Successive edits to a minibinder against a Pseudomonadota transcriptional repressor

The target was a transcriptional repressor from Pseudomonadota, possibly a single domain of the protein.

Target sequence: MIQCGHAHHDHQHEDFIAIVERACKAKGLRLTEIRKRVLQLVAAEDKPVKAYDLLSQLGDERGRSTAPPTVYRALEFLLEHGFVHKIESLNAFVSCPHPQQPHRTQFLICDACQLTVELDDPVLDRQLQEQARKQGFRSNRQLVEVHGLCAQCQS

Starting binder sequence: SADDYERLRTVRLDGVEIEVLVNRAGERAYKFKNLEGYRVIAFDYEGELKIAVEDPSALSRLRERVADLLRRL

Co-folded model of the target and the binder:
Amino acid sequence: MIQCGHAHHDHQHEDFIAIVERACKAKGLRLTEIRKRVLQLVAAEDKPVKAYDLLSQLGDERGRSTAPPTVYRALEFLLEHGFVHKIESLNAFVSCPHPQQPHRTQFLICDACQLTVELDDPVLDRQLQEQARKQGFRSNRQLVEVHGLCAQCQS
Amino acid sequence: SADDYERLRTVRLDGVEIEVLVNRAGERAYKFKNLEGYRVIAFDYEGELKIAVEDPSALSRLRERVADLLRRL
């Protein structure tokens, strides 16, 4: 049985880190070593990385363990600047493939394997805004998390 | 370095083993190896208690228990 391996994501994630480094330089932000390390861990998975797993892994790294508050300060930096998103239903994090574009808060989540697909569908976004307007709502923030089963887990 | 933390002590309370960790800045973290079958990391962050549970679906059920145990340390 073939499992999804780390090798399938290394080159894509390395490209993403360079994009984030460039974005940080352009904005006068510092992608400190711990901020980069947290980003690397989140970006290395194609599924949400749980807060517990980040804290446990960074707390147990050989040679240097990182205190949980320091990890959380790095996470808050990454969240604030749109480099990662929080999946609220899972208390977990995913990297944002387009960190300088808002409106990527539409997710499909497999309940069996945690595969996460980020949708960037302006039609869906617009339809949600229209429905809110028809009800008299001013839409300030949208988050769509769709839980189900991916094709591989539907057996 | 200042971000490295060490085990300050291990406490057993109500049958729950809690590792108390501290870094050079005095920031504390608490590791629960088995709280109702779950591993838990808790820590003070900007005046608020942050709790990460191995299975996040258990967080709401375990939050009060974690807070109670830590208050008694």

All structures were predicted, and every binding outcome was computed from them rather than measured.

Design 1. The edit Y45R replaced a binder strand tyrosine that lay against target Pro69, Tyr72, Arg73 and Glu76 and hydrogen-bonded to Glu76. It was predicted to disfavor complex formation strongly, and the starting design remained the incumbent. The variant could not be placed reliably on the target. Arginine might have paired with Glu76, but it lacked the ring and may have been repelled by Arg73.

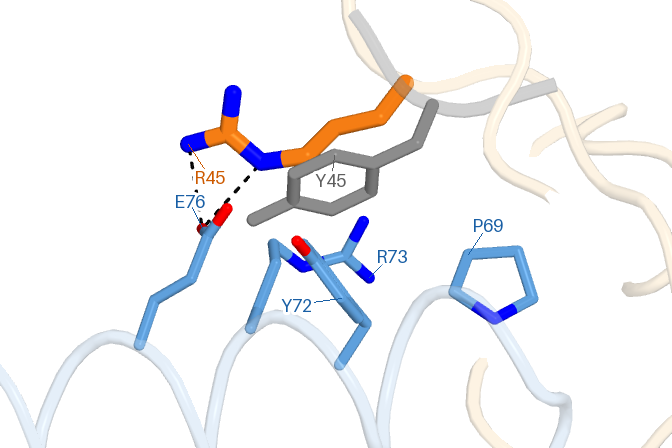
Y45R with target Pro69, Tyr72, Arg73 and Glu76, showing the old side chain in gray, the new one in orange and target residues in blue. Only one of the repeated predictions is pictured each time, with dashes for its possible hydrogen bonds; the text goes by what most predictions agree on, which may be fewer bonds.

Design 2. Y45E put an acid in place of the same tyrosine. Predicted binding was greatly diminished, and the edit was dropped. Again no dependable binding arrangement emerged. Since both charges failed, the lost ring and its hydroxyl were the likelier cause.

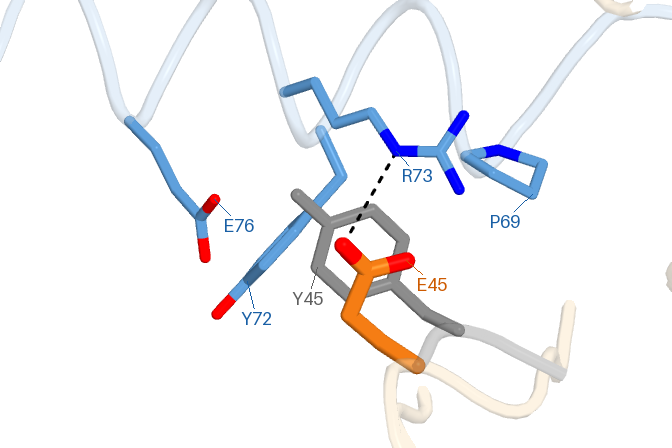
Y45E with target Pro69, Tyr72, Arg73 and Glu76.

Design 3. V40I enlarged a binder strand residue that only grazed target Tyr52. On this prediction, binding would be essentially no different, so the incumbent stood. Isoleucine was equally peripheral, and a backbone hydrogen bond between binder Asp3 and target Ala67 disappeared without evident cost.

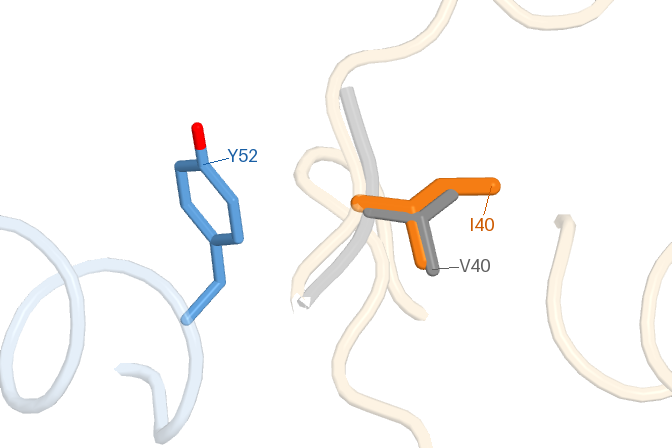
V40I with target Tyr52.

Design 4. F43W altered a binder strand phenylalanine nestled among target Leu55, Pro68, Pro69 and Tyr72. Grafting it onto the incumbent greatly loosened the modelled grip on the target, and it was discarded. The resulting complex was too uncertain to interpret. The larger indole probably did not fit a hydrophobic site that accommodated a single ring.

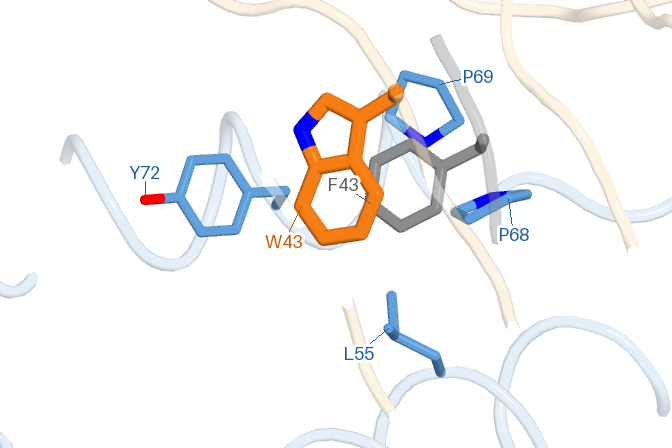
F43W with target Leu55, Pro68, Pro69 and Tyr72.

Design 5. E54N changed a binder loop glutamate resting against target Tyr52. Per the model, it probably enhanced recognition of the target, and the variant became the incumbent. Asparagine kept the contact, while binder Tyr5 gained a backbone hydrogen bond with target Ser65. The shorter side chain may have sat more easily beside Tyr52, although the contacts did not explain the distant bond.

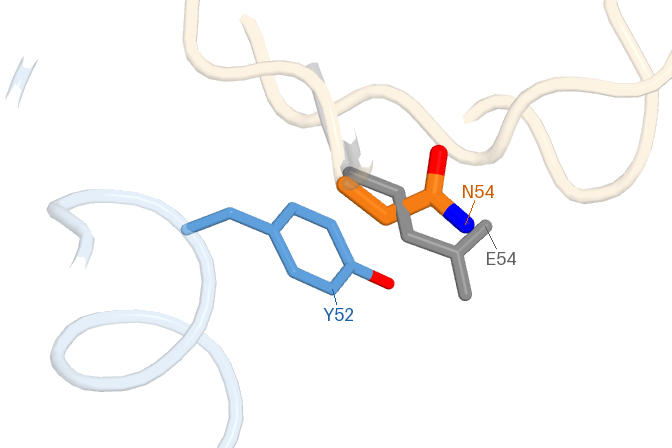
E54N with target Tyr52.

Design 6. A52G removed a methyl group on a binder strand that touched target Ala51 and Tyr52. The edit was predicted to disfavor complex formation heavily and was not kept. The model found no convincing placement for the binder. Glycine presumably left a gap and made the strand more flexible.

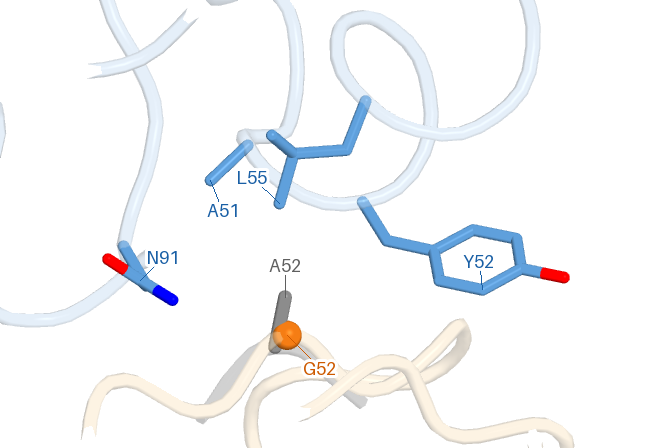
A52G with target Ala51, Tyr52, Leu55 and Asn91.

Design 7. E27F replaced a binder strand glutamate that lay against target Pro69 and formed a salt bridge with Arg73. The mutant's predicted binding was diminished, and the incumbent was retained. Phenylalanine made no persistent target contact, and the backbone bonds from binder Asp3 to target Ala67 and from binder Tyr5 to target Ser65 were lost. The salt bridge had probably helped to secure this edge of the interface.

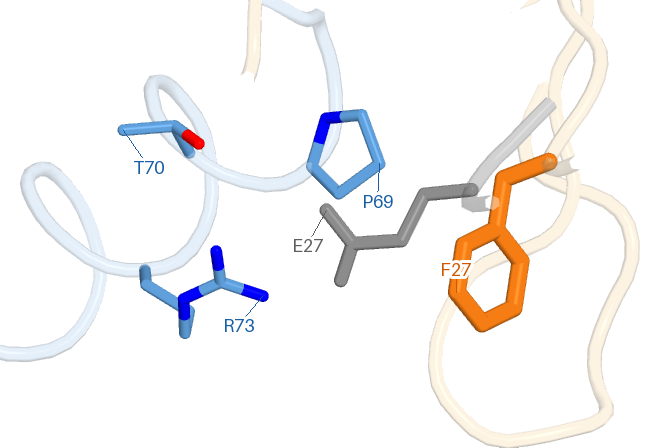
E27F with target Pro69, Thr70 and Arg73.

Design 8. A52N introduced an amide where the binder's alanine met target Ala51 and Tyr52. By this prediction, binding would be weaker, so alanine stayed. Asparagine touched target Tyr52 and Leu55 and hydrogen-bonded to Tyr72, but it lost Ala51, and binder Glu27 parted from target Pro69. The added bulk may have shifted the binder. Together with glycine, it suggested a space sized for a methyl group.

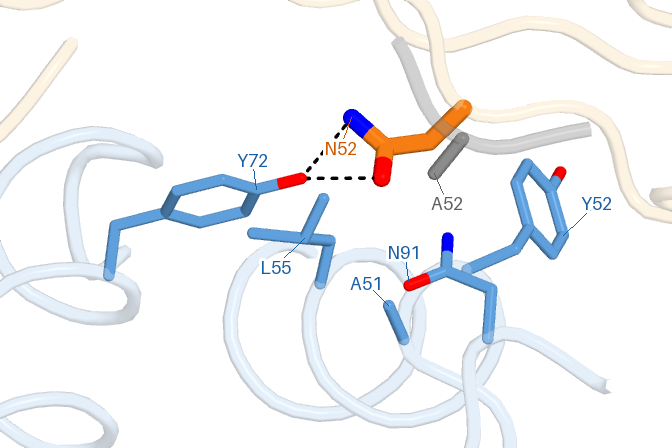
A52N with target Ala51, Tyr52, Leu55, Tyr72 and Asn91.

Design 9. I51N made polar a binder strand residue that merely brushed target Asn91. Introduced into the incumbent, it sharply loosened the predicted hold on the target and was rejected. No trustworthy complex was obtained. So marginal a contact could not explain this, and the isoleucine may instead have supported the binder's own fold.

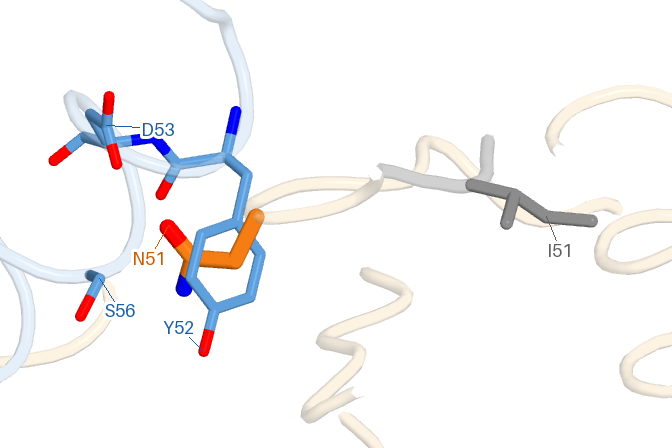
I51N laid onto the earlier design's pose, with target Tyr52, Asp53 and Ser56.

Design 10. Y45T exchanged the binder tyrosine spanning target Pro69, Tyr72, Arg73 and Glu76 for a small hydroxyl-bearing residue. The model indicated severely impaired recognition, and tyrosine was retained. The binder's position was again unresolved. Threonine favors strands but probably lacked the reach and flat surface of tyrosine, and like both charged replacements it had no ring.

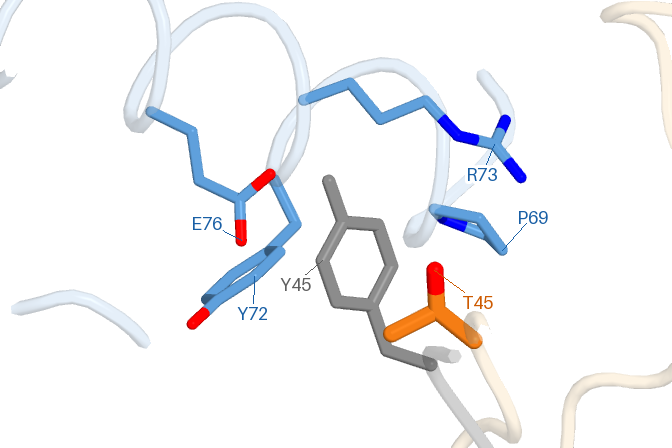
Y45T with target Pro69, Tyr72, Arg73 and Glu76.

Design 11. E27R reversed the charge of the binder glutamate adjoining target Pro69 and Arg73. It likely disfavored complex formation in the model and was set aside. Arginine found no lasting partner, and the backbone bonds of binder Asp3 and Tyr5 vanished, as with phenylalanine. The similar results pointed to the missing salt bridge more than to repulsion.

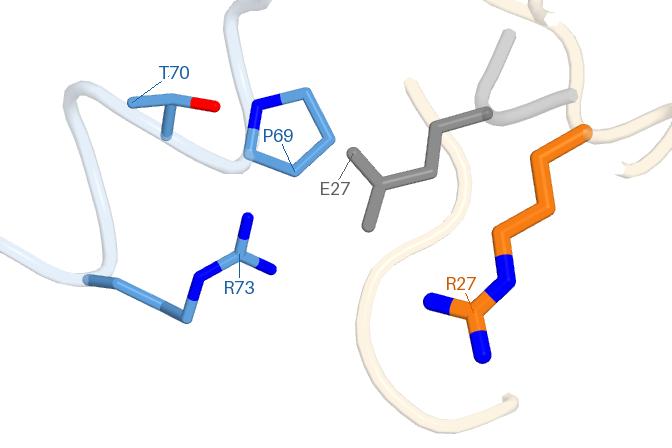
E27R with target Pro69, Thr70 and Arg73.

Design 12. N54D restored a negative charge to the binder loop position touching target Tyr52. Predicted binding was preserved, and the incumbent kept asparagine. Aspartate stayed against Tyr52 and showed a backbone hydrogen bond to target Lys50. The earlier gain over glutamate therefore seemed to reflect shorter length more than removal of charge.

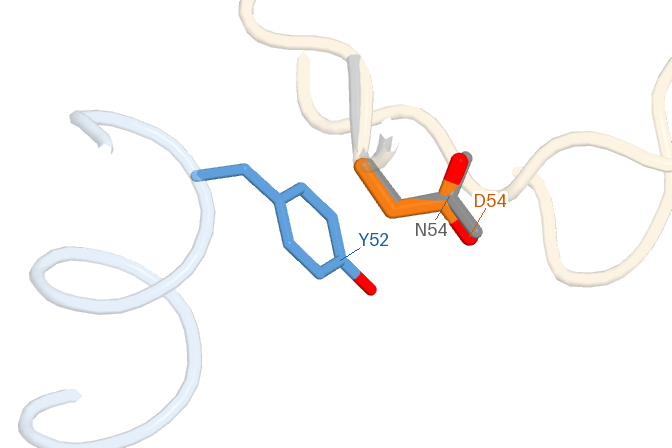
N54D with target Tyr52.

Design 13. V40I, at the binder valine skirting target Tyr52, was tested again, now alongside Asn54. Binding was once more expected to be about the same, and valine remained. Isoleucine still made only glancing contact, so its extra carbon apparently added nothing to the interface.

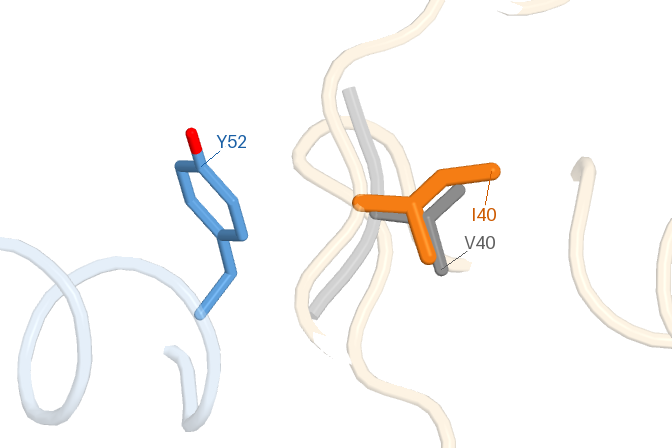
V40I in the Asn54 background, with target Tyr52.

Design 14. L59E replaced a binder helix leucine that scarcely reached target Asn91. Adding it improved the modelled grip on the target, giving a new incumbent that carried E54N+L59E. Glutamate both lay against Asn91 and hydrogen-bonded to it. A carboxylate can accept a hydrogen bond from an amide, as leucine cannot, which plausibly accounted for the gain.

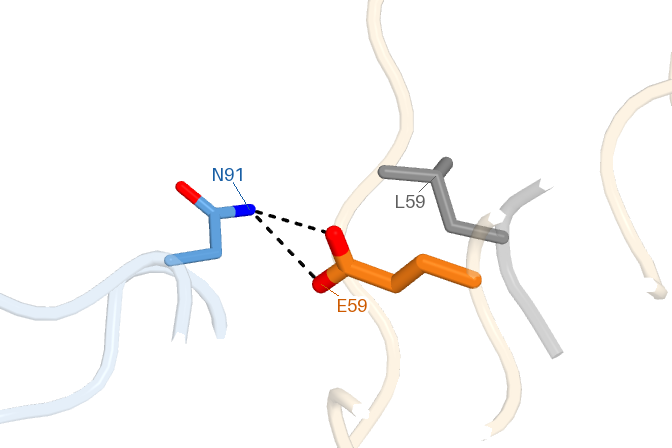
L59E with target Asn91.

Design 15. P56M changed a binder helix proline in contact with target Lys50 and Leu90. According to the model, it probably impaired recognition, and it was not carried forward. Methionine touched target Leu90 and Asn91 but left Lys50, while binder Glu59 lost its packing against Asn91. The long, flexible chain may have crowded Glu59 and given up the rigidity of proline.

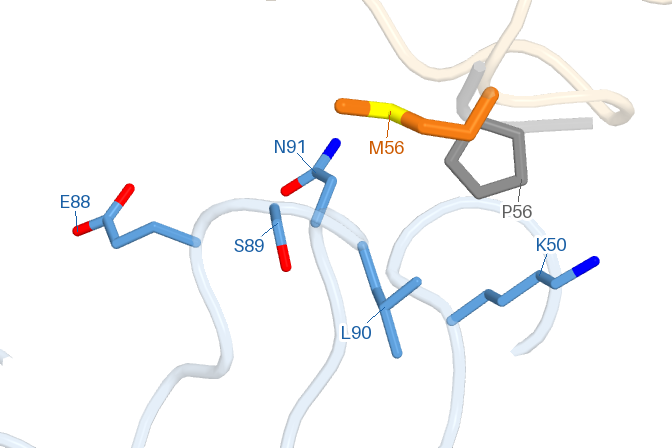
P56M with target Lys50, Glu88, Ser89, Leu90 and Asn91.

Design 16. Y5Q replaced a binder loop tyrosine that rested on target Ala67 and Pro68 and shared a backbone hydrogen bond with Ser65. The edit was predicted to favor complex formation and joined the incumbent. Glutamine kept that bond, lay along target Ser65, Thr66 and Ala67, and added hydrogen bonds to Ser65 and the Thr66 backbone. Its flexible amide apparently suited this polar loop well enough to outweigh losing the Pro68 contact and a salt bridge between binder Lys31 and target Asp60.

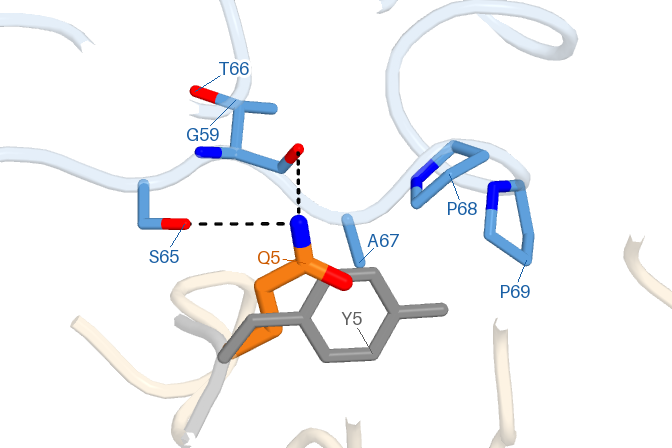
Y5Q with target Gly59, Ser65, Thr66, Ala67, Pro68 and Pro69.

Design 17. S1A removed the hydroxyl from the binder's first residue, which lightly touched target Arg64. The mutant's computed binding was preserved, and the incumbent was unchanged. Alanine made the same faint contact, suggesting that the hydroxyl had contributed little.

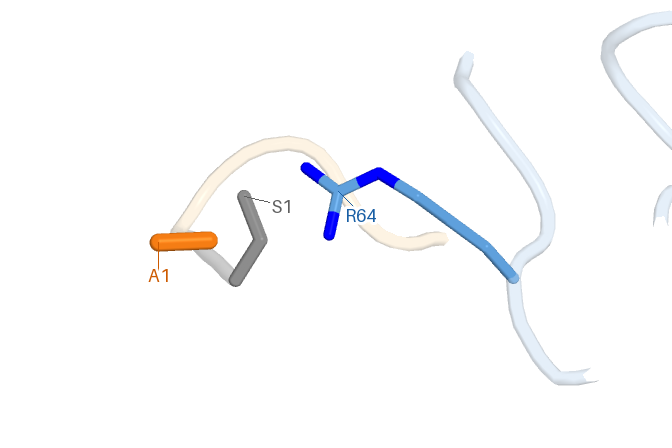
S1A with target Arg64.

The best design overall was design 16, carrying Y5Q+E54N+L59E. It was predicted to bind far better than the starting design, with a confidently modelled interface.

Final binder sequence: SADDQERLRTVRLDGVEIEVLVNRAGERAYKFKNLEGYRVIAFDYEGELKIAVNDPSAESRLRERVADLLRRL

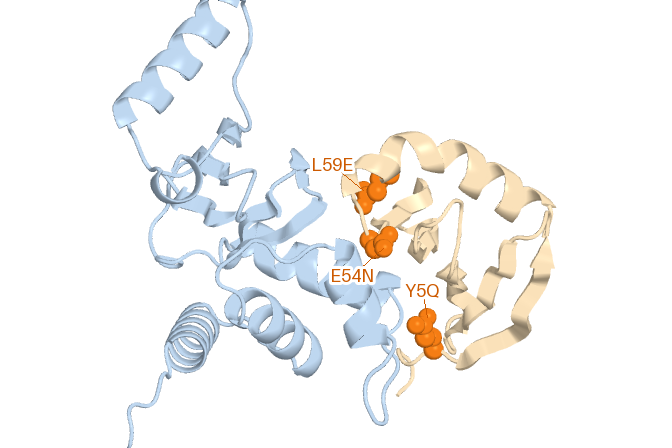
The whole final complex, with the target in pale blue, the binder in pale orange and side chains that differ from the start as orange spheres.

Taken together, the predictions favored a closely fitted strand surface against the target's helices. Binder position 43 needed phenylalanine rather than tryptophan among target Leu55, Pro68, Pro69 and Tyr72. Position 45 needed tyrosine beside target Tyr72 and Glu76, and position 52 needed alanine against target Ala51 and Tyr52. Binder Ile41, which was never varied, covered target Tyr52, Leu55 and Ser56.

Around this center, the predictions favored polar partners on the binder: glutamate at 27 for target Arg73, glutamine at 5 for the target's Ser65 to Ala67 loop, a short asparagine or aspartate at 54 beside target Tyr52, and glutamate at 59 for target Asn91. Binder Pro56 and Ile51 were best left in place, while positions 1 and 40 tolerated the conservative edits tried. The changes to avoid were resizing the central side chains, removing the ring at 45, giving up the acid at 27 and making position 51 polar.